# A minibinder against a bacterial thioesterase domain-containing protein, mutation by mutation

The target is a thioesterase domain-containing protein from Bacteria.

Target sequence: MPSEYKLRRRVQFYETDVAGIVHFSWFFRYMEEAEHALWREAGLSIHPPESDIGWPRVAASCDFHGALRFEDEFDVSIRVEAVTRKTIRYACLLTRGDTKIATGSLTIACVRKRPNQSMESIEIPADIAARFQVSSHE

Starting minibinder sequence: RRLIHLEIRRILLKPGSLDPADIRYDVVVEFDSNGNGEPGPDDVERHVLTLAEFHALFERLAAEQAQ

Here is the predicted structure of the unmutated complex.
Amino acid sequence: MPSEYKLRRRVQFYETDVAGIVHFSWFFRYMEEAEHALWREAGLSIHPPESDIGWPRVAASCDFHGALRFEDEFDVSIRVEAVTRKTIRYACLLTRGDTKIATGSLTIACVRKRPNQSMESIEIPADIAARFQVSSHE
Amino acid sequence: RRLIHLEIRRILLKPGSLDPADIRYDVVVEFDSNGNGEPGPDDVERHVLTLAEFHALFERLAAEQAQ
């Protein structure tokens, strides 16, 4: 059962501003890509077709330490920091080699999606919660 | 001033509502105006925003960081 994943990326031109530096909003997108990859590693899709279970993002944060530039290769490390009855929280670290670029956190909540597009907060189904292991990081 | 922290503390959904106008974003932004890696007295902003205001905040931050 996975508790963490490391995603390798290369900065694309579309992700940068006129100075060639990655726009800060992309850091959240990189963390989300790593989250989805962690779910795939657990044998799950976070948003399978026709599912009535949803996972809205309910909290996110990023501390910015360094810049990423066009053609930089970098890693997004994501780990499951906590699983509650209704939520999953991750810790994220973005690095370029040995250089810390950013740290972040993401939190999702479990909801039931209704046909009228309303959502109801529910407990995480046990079979899904069992697929994740909370990471103890030294 | 340099953006050092951006946090969406929670996204507030109105139960039973599908209207995007009912969404609120509880947001904290911190800057480093002094170059010491920590926010000064006027470097912390806290907002509770509609969707349109949330987008406007991101546009403002992008413009400030491009300079």

All structures and rankings here are computed, with binding effects judged in silico by a model's own scoring of the interface; nothing was measured, and whether any of these designs really binds is unknown.

## 1. I8E, R9A and A62S

This variant combined I8E and R9A on the binder's first strand with A62S on its first helix, and it ranked far worse than the starting design, which stayed the parent sequence. In the parent, the backbone of I8 hydrogen-bonded with the backbone of target A60, R9 made slight contact with target V58 and A59, and A62 sat against target H23. The variant had no reliable predicted placement, so its new contacts can't be read. The charge brought in by E8 may have hurt, but the three mutations can't be separated.

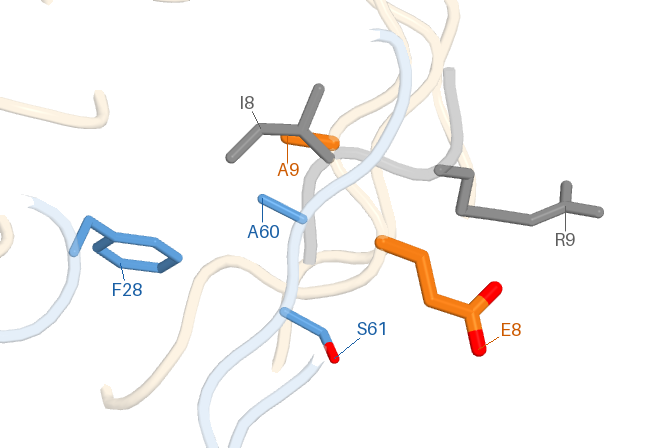
Close-up of I8E and R9A, with the variant laid onto the earlier pose: old side chains gray, new ones orange, and target residues F28, A60 and S61 blue. In every panel, a dashed line is a polar contact in that particular model; a bond that most other predictions lack is treated as absent in the text.

## 2. I4Y

I4Y, on the first strand, ranked far better and became the new parent sequence. The odd part is that position 4 did the same visible job before and after: its backbone hydrogen-bonded with the backbone of target F64. The recorded changes were elsewhere. R10 gained a backbone hydrogen bond with target V58 and contact with that residue, G16 gained a backbone hydrogen bond with target M119, and I11 lost its contact with V58. The contacts at position 4 don't explain the size of the gain.

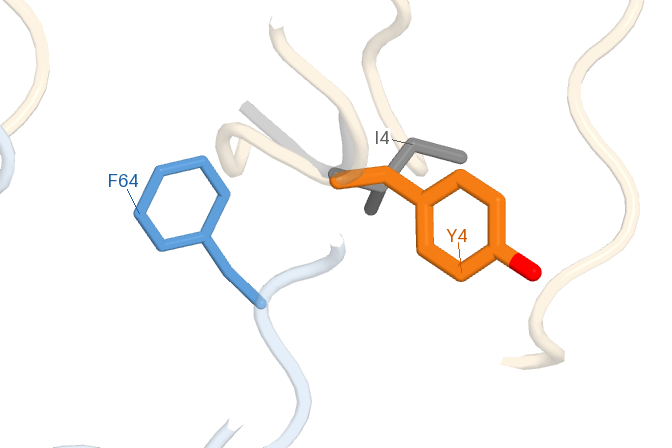
Close-up of I4Y beside target residue F64.

## 3. L6A and L61N

Together, L6A on the strand and L61N on the helix ranked far worse, so the parent sequence was unchanged. L6 had been touching three target phenylalanines, F24, F28 and F64, while its backbone hydrogen-bonded with target C62. L61 also lay against F24. No trustworthy pose came out for the variant. Alanine is much smaller than leucine and asparagine is polar, so both changes probably weakened a greasy contact, though the pair doesn't show which mattered more.

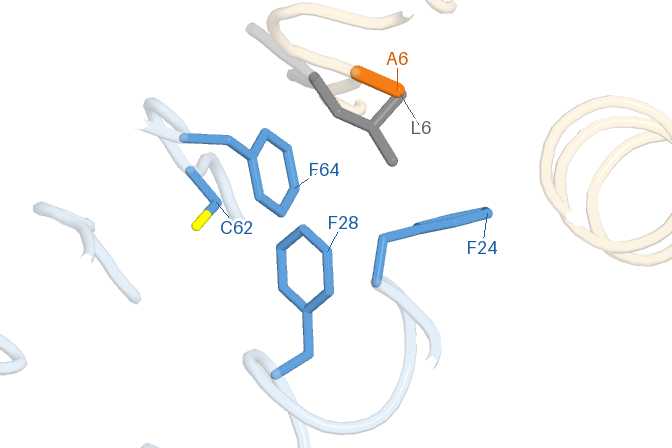
Close-up of L6A, with the variant laid onto the earlier pose and target residues F24, F28, C62 and F64 drawn.

## 4. H5Q, F58V and A62Y

This triple variant, with H5Q on the strand and F58V and A62Y on the helix, ranked far worse and was not kept. In the parent sequence, H5 hydrogen-bonded to target D63, F58 covered target F24 and S25, and A62 only grazed H23 and F24. The model gave no dependable placement for the new side chains. Valine is smaller than phenylalanine, so weaker cover over F24 is one plausible cause, but any of the three could be responsible.

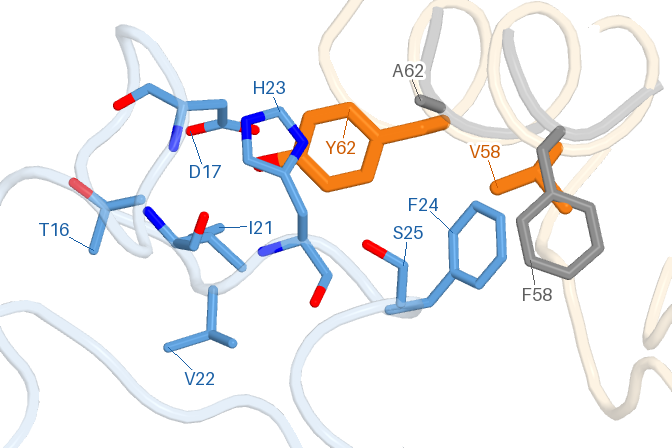
Close-up of F58V and A62Y, with the variant laid onto the earlier pose and target residues T16, D17, I21, V22, H23, F24 and S25 drawn.

## 5. L6D

L6D, a single mutation, ranked far worse, and the parent sequence stood. Here the drop belongs to position 6 alone. Leucine had been in contact with F24, F28 and F64 of the target, and aspartate is both shorter and negatively charged. A charge is a poor match for a cluster of phenylalanines, which likely explains the loss, although the variant's pose was too uncertain to show what D6 did instead.

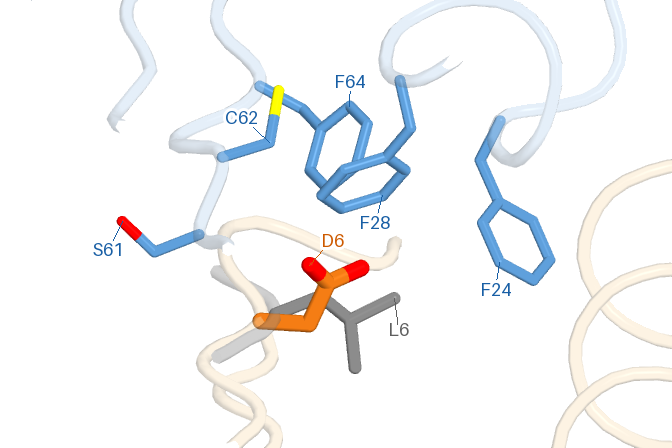
Close-up of L6D, with the variant laid onto the earlier pose and target residues F24, F28, S61, C62 and F64 drawn.

## 6. E7F, L18I and L61Q

E7F on the strand, L18I in a loop and L61Q on the helix were tried together. The variant ranked far worse and was dropped. E7 had rested against target S61, L18 had touched target Q117, S118 and M119, and L61 had covered F24. With no confident model of the variant, the fault can't be assigned. Polar glutamine facing F24 in place of leucine is a reasonable suspect.

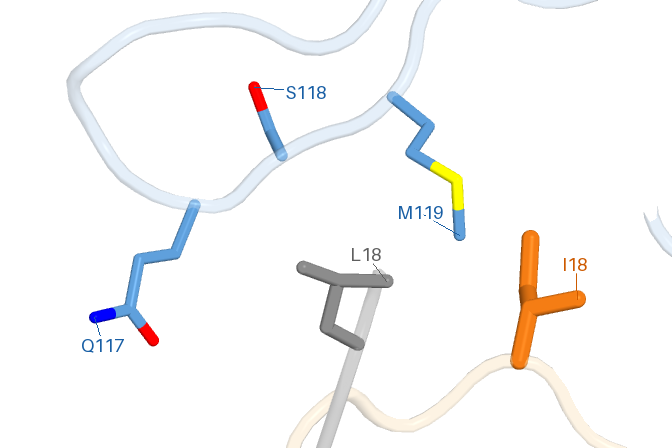
Close-up of L18I, with the variant laid onto the earlier pose and target residues Q117, S118 and M119 drawn.

## 7. L3Y, H5I and R10M

All three of these mutations, L3Y, H5I and R10M, fell on the first strand, and the variant ranked far worse, leaving the parent sequence in place. L3 had contacted target F24 and F64, H5 had hydrogen-bonded to D63, and R10 had lain along V58 with a backbone hydrogen bond to it. The predicted pose was unreliable. Isoleucine's side chain can't hydrogen-bond to D63, which may be part of the problem, but the mutations were not tested apart.

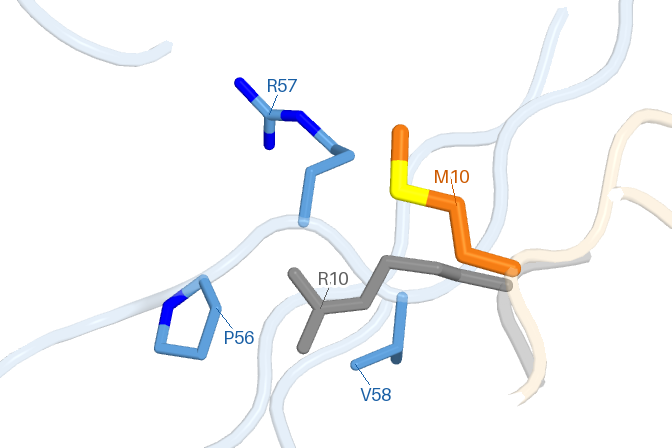
Close-up of R10M, with the variant laid onto the earlier pose and target residues P56, R57 and V58 drawn.

## 8. A66R

A66R, near the end of the helix, ranked far worse on its own and was not carried forward. A66 had been in contact with target D17, so a positive charge there might look attractive on paper. The model nevertheless lost its confident placement. Arginine is far bulkier than alanine, and lack of room is a possible reason, but the contacts don't prove it.

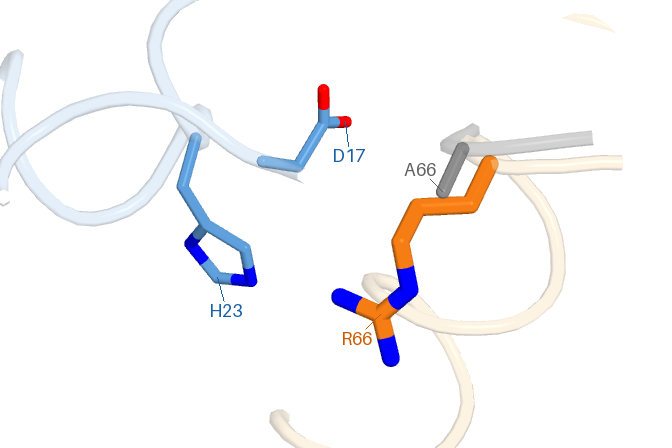
Close-up of A66R, with target residues D17 and H23 drawn.

## 9. L61T

L61T, on the helix, ranked worse, though this time the variant kept a readable pose. The parent sequence stayed. L61 had covered target F24; T61 turned up against target H23 instead and hydrogen-bonded to it. Nearby, Q65 gained contacts with target T16 and D17. These additions did not make up the difference, probably because threonine is smaller and more polar than leucine and gave up the greasy contact with F24.

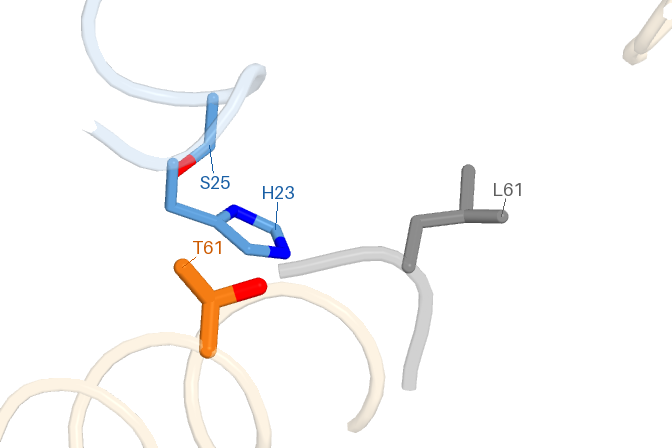
Close-up of L61T, with the old binder laid onto the new pose and target residues H23 and S25 drawn.

## 10. L6F

L6F ranked about the same as the parent sequence and was not adopted. F6 kept the backbone hydrogen bond with C62 and the contacts with F28 and F64, but lost F24. Elsewhere, I8 gained contact with A60, L18 moved from Q117 and S118 to target E120, and G16 lost its backbone hydrogen bond with M119. Phenylalanine is also large and greasy, which fits the near-equal ranking.

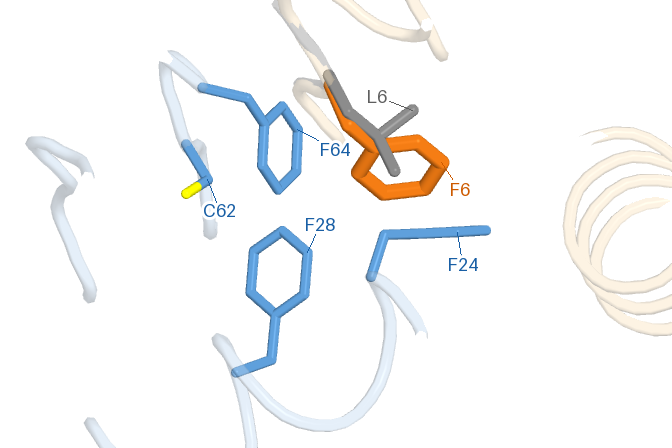
Close-up of L6F, with target residues F24, F28, C62 and F64 drawn.

## 11. F54L, F58M and A62E

These three helix mutations, F54L, F58M and A62E, ranked better together, and all were carried into the new parent sequence. Position 54 had no steady target contact before or after. M58 kept F24 but lost S25. E62 replaced a faint touch on H23 and F24 with firm contact on F24 and a hydrogen bond to S25. That new polar link may have helped, though the gain belongs to the set. It came despite some losses: L6 let go of F64, G16 lost its backbone hydrogen bond with M119, and L18 exchanged Q117 for E120.

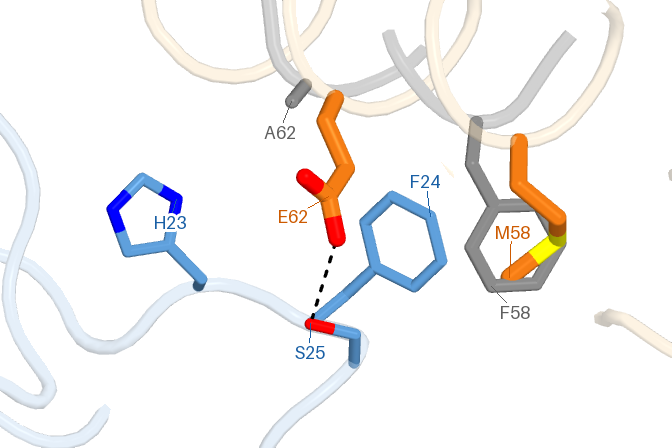
Close-up of F58M and A62E, with target residues H23, F24 and S25 drawn.

## 12. R9I

R9I, on the strand, ranked far worse, and the parent sequence was retained. R9's only listed contact was with target A59, which hardly accounts for so large a drop. Isoleucine removes a positive charge and shortens the side chain, but with no dependable pose for the variant, the cause remains open.

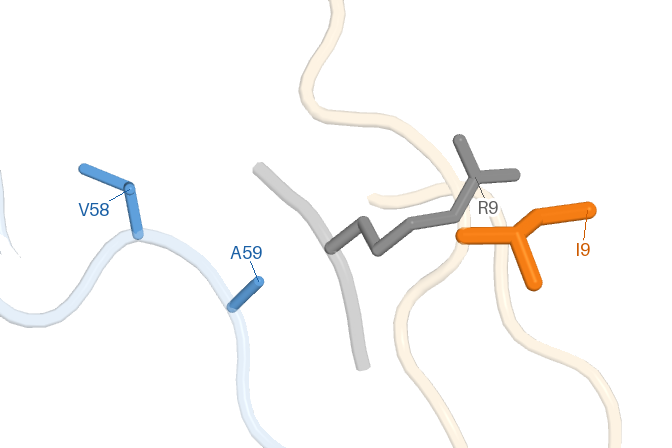
Close-up of R9I, with the variant laid onto the earlier pose and target residues V58 and A59 drawn.

## 13. E7D

E7D ranked about the same and was not adopted. D7 still rested against S61, and L6 regained contact with F64. Aspartate keeps glutamate's negative charge on a slightly shorter side chain, so a small effect is unsurprising.

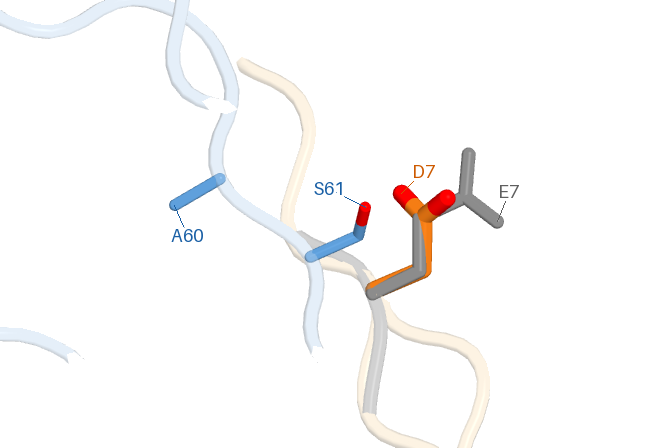
Close-up of E7D, with target residues A60 and S61 drawn.

## 14. I8Y

I8Y ranked better and joined the parent sequence. The backbone hydrogen bond with A60 survived, while the new side chain lay against target R57, A59 and A60. Tyrosine's larger aromatic side chain probably covers more of the target than isoleucine did. Other contacts grew too: L6 reached F64, M58 reached F28, and E62 reached H23.

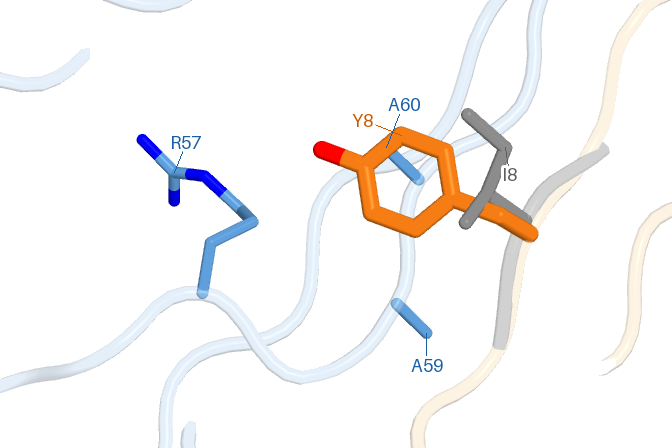
Close-up of I8Y, with target residues R57, A59 and A60 drawn.

## 15. R2Y and L6K

R2Y and L6K, both on the strand, ranked far worse as a pair and were discarded. R2 had no steady target contact, whereas L6 touched F24, F28 and F64. No reliable pose was predicted. Lysine's charge among those phenylalanines is the likelier culprit, although R2Y was never tested alone.

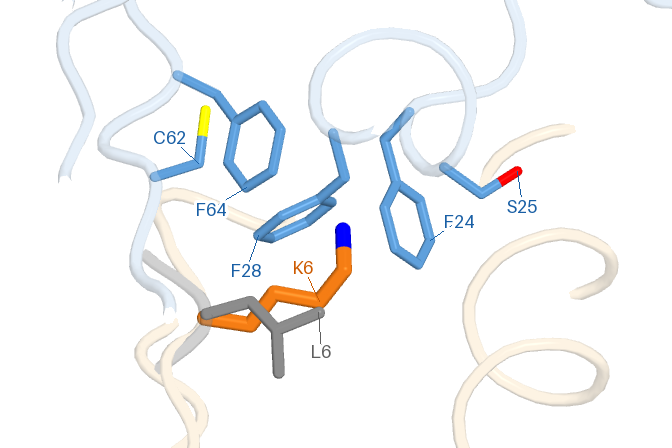
Close-up of L6K, with the variant laid onto the earlier pose and target residues F24, S25, F28, C62 and F64 drawn.

## 16. L18F, M58R and A66V

L18F in the loop, with M58R and A66V on the helix, ranked worse, so the parent sequence held. F18 kept M119 and gained target V111 but lost E120. R58 met F24 and S25 but lost F28, and V66 touched D17 more firmly. R2's side chain gained a hydrogen bond to the backbone of F64, while E62's lost one to the backbone of F24. Swapping greasy methionine for charged arginine beside phenylalanines may have cost the most, but the mutations weren't separated.

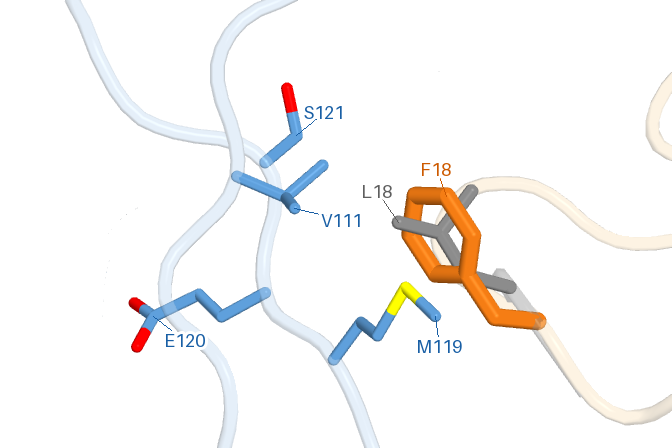
Close-up of L18F, with target residues V111, M119, E120 and S121 drawn.

## 17. Y4I and H5R

Y4I, which restored the starting residue at position 4, came together with H5R; the pair ranked better and was carried forward. I4 kept the backbone hydrogen bond with F64. R5 replaced H5's hydrogen bond to D63 with a salt bridge, a natural pairing of opposite charges and a likely contributor. E62's side chain lost its hydrogen bond to the backbone of F24. How much Y4I added or cost is unknown.

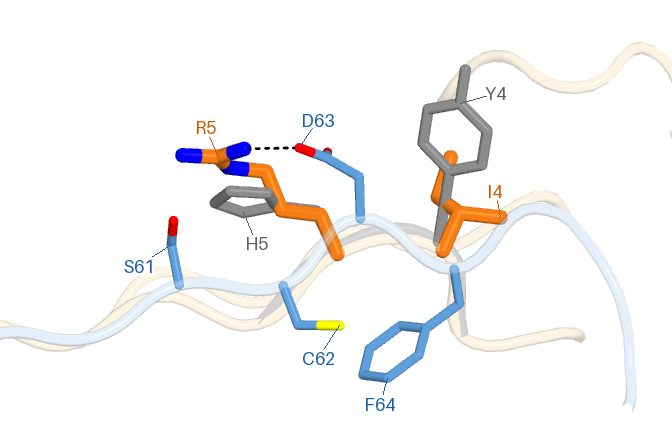
Close-up of Y4I and H5R, with target residues S61, C62, D63 and F64 drawn.

## The overall best design

The last variant was the overall best, ranking far better than the starting design. It differs from that design by H5R, I8Y, F54L, F58M and A62E.

Final sequence: RRLIRLEYRRILLKPGSLDPADIRYDVVVEFDSNGNGEPGPDDVERHVLTLAELHALMERLEAEQAQ

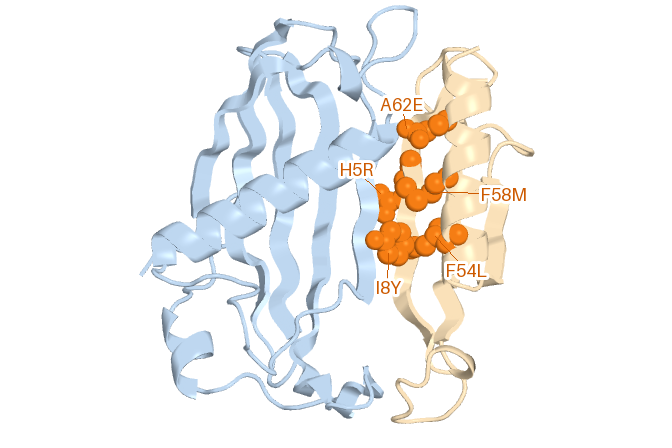
The whole final complex, with the target pale blue, the binder pale orange, and the side chains that differ from the start shown as orange spheres.

## What this target wants from a binder

The predictions favor a binder strand running alongside target residues V58 to F64, held by backbone hydrogen bonds, with a helix covering F24.

Position 6 is the clearest case. It needs a large, greasy side chain against F24, F28 and F64: leucine and phenylalanine ranked about equally, aspartate alone ranked far worse, and alanine and lysine failed in combinations. Position 61 also favors leucine over threonine, and variants carrying asparagine or glutamine there did badly. At position 58, methionine appeared in a better-ranked set, while valine and arginine appeared in worse ones.

Polar side chains suit the edges. Arginine at position 5 can pair with D63, and glutamate at 62 can hydrogen-bond to S25, though each arrived with other mutations. A short acidic residue works at 7, beside S61. Tyrosine is favored over isoleucine at 8.

It is best to avoid charge at position 6, arginine at 66 and isoleucine at 9, even though the contacts don't fully explain the last two. Position 4 stays unsettled: tyrosine helped greatly in the starting design, yet isoleucine returned in the best one, alongside H5R.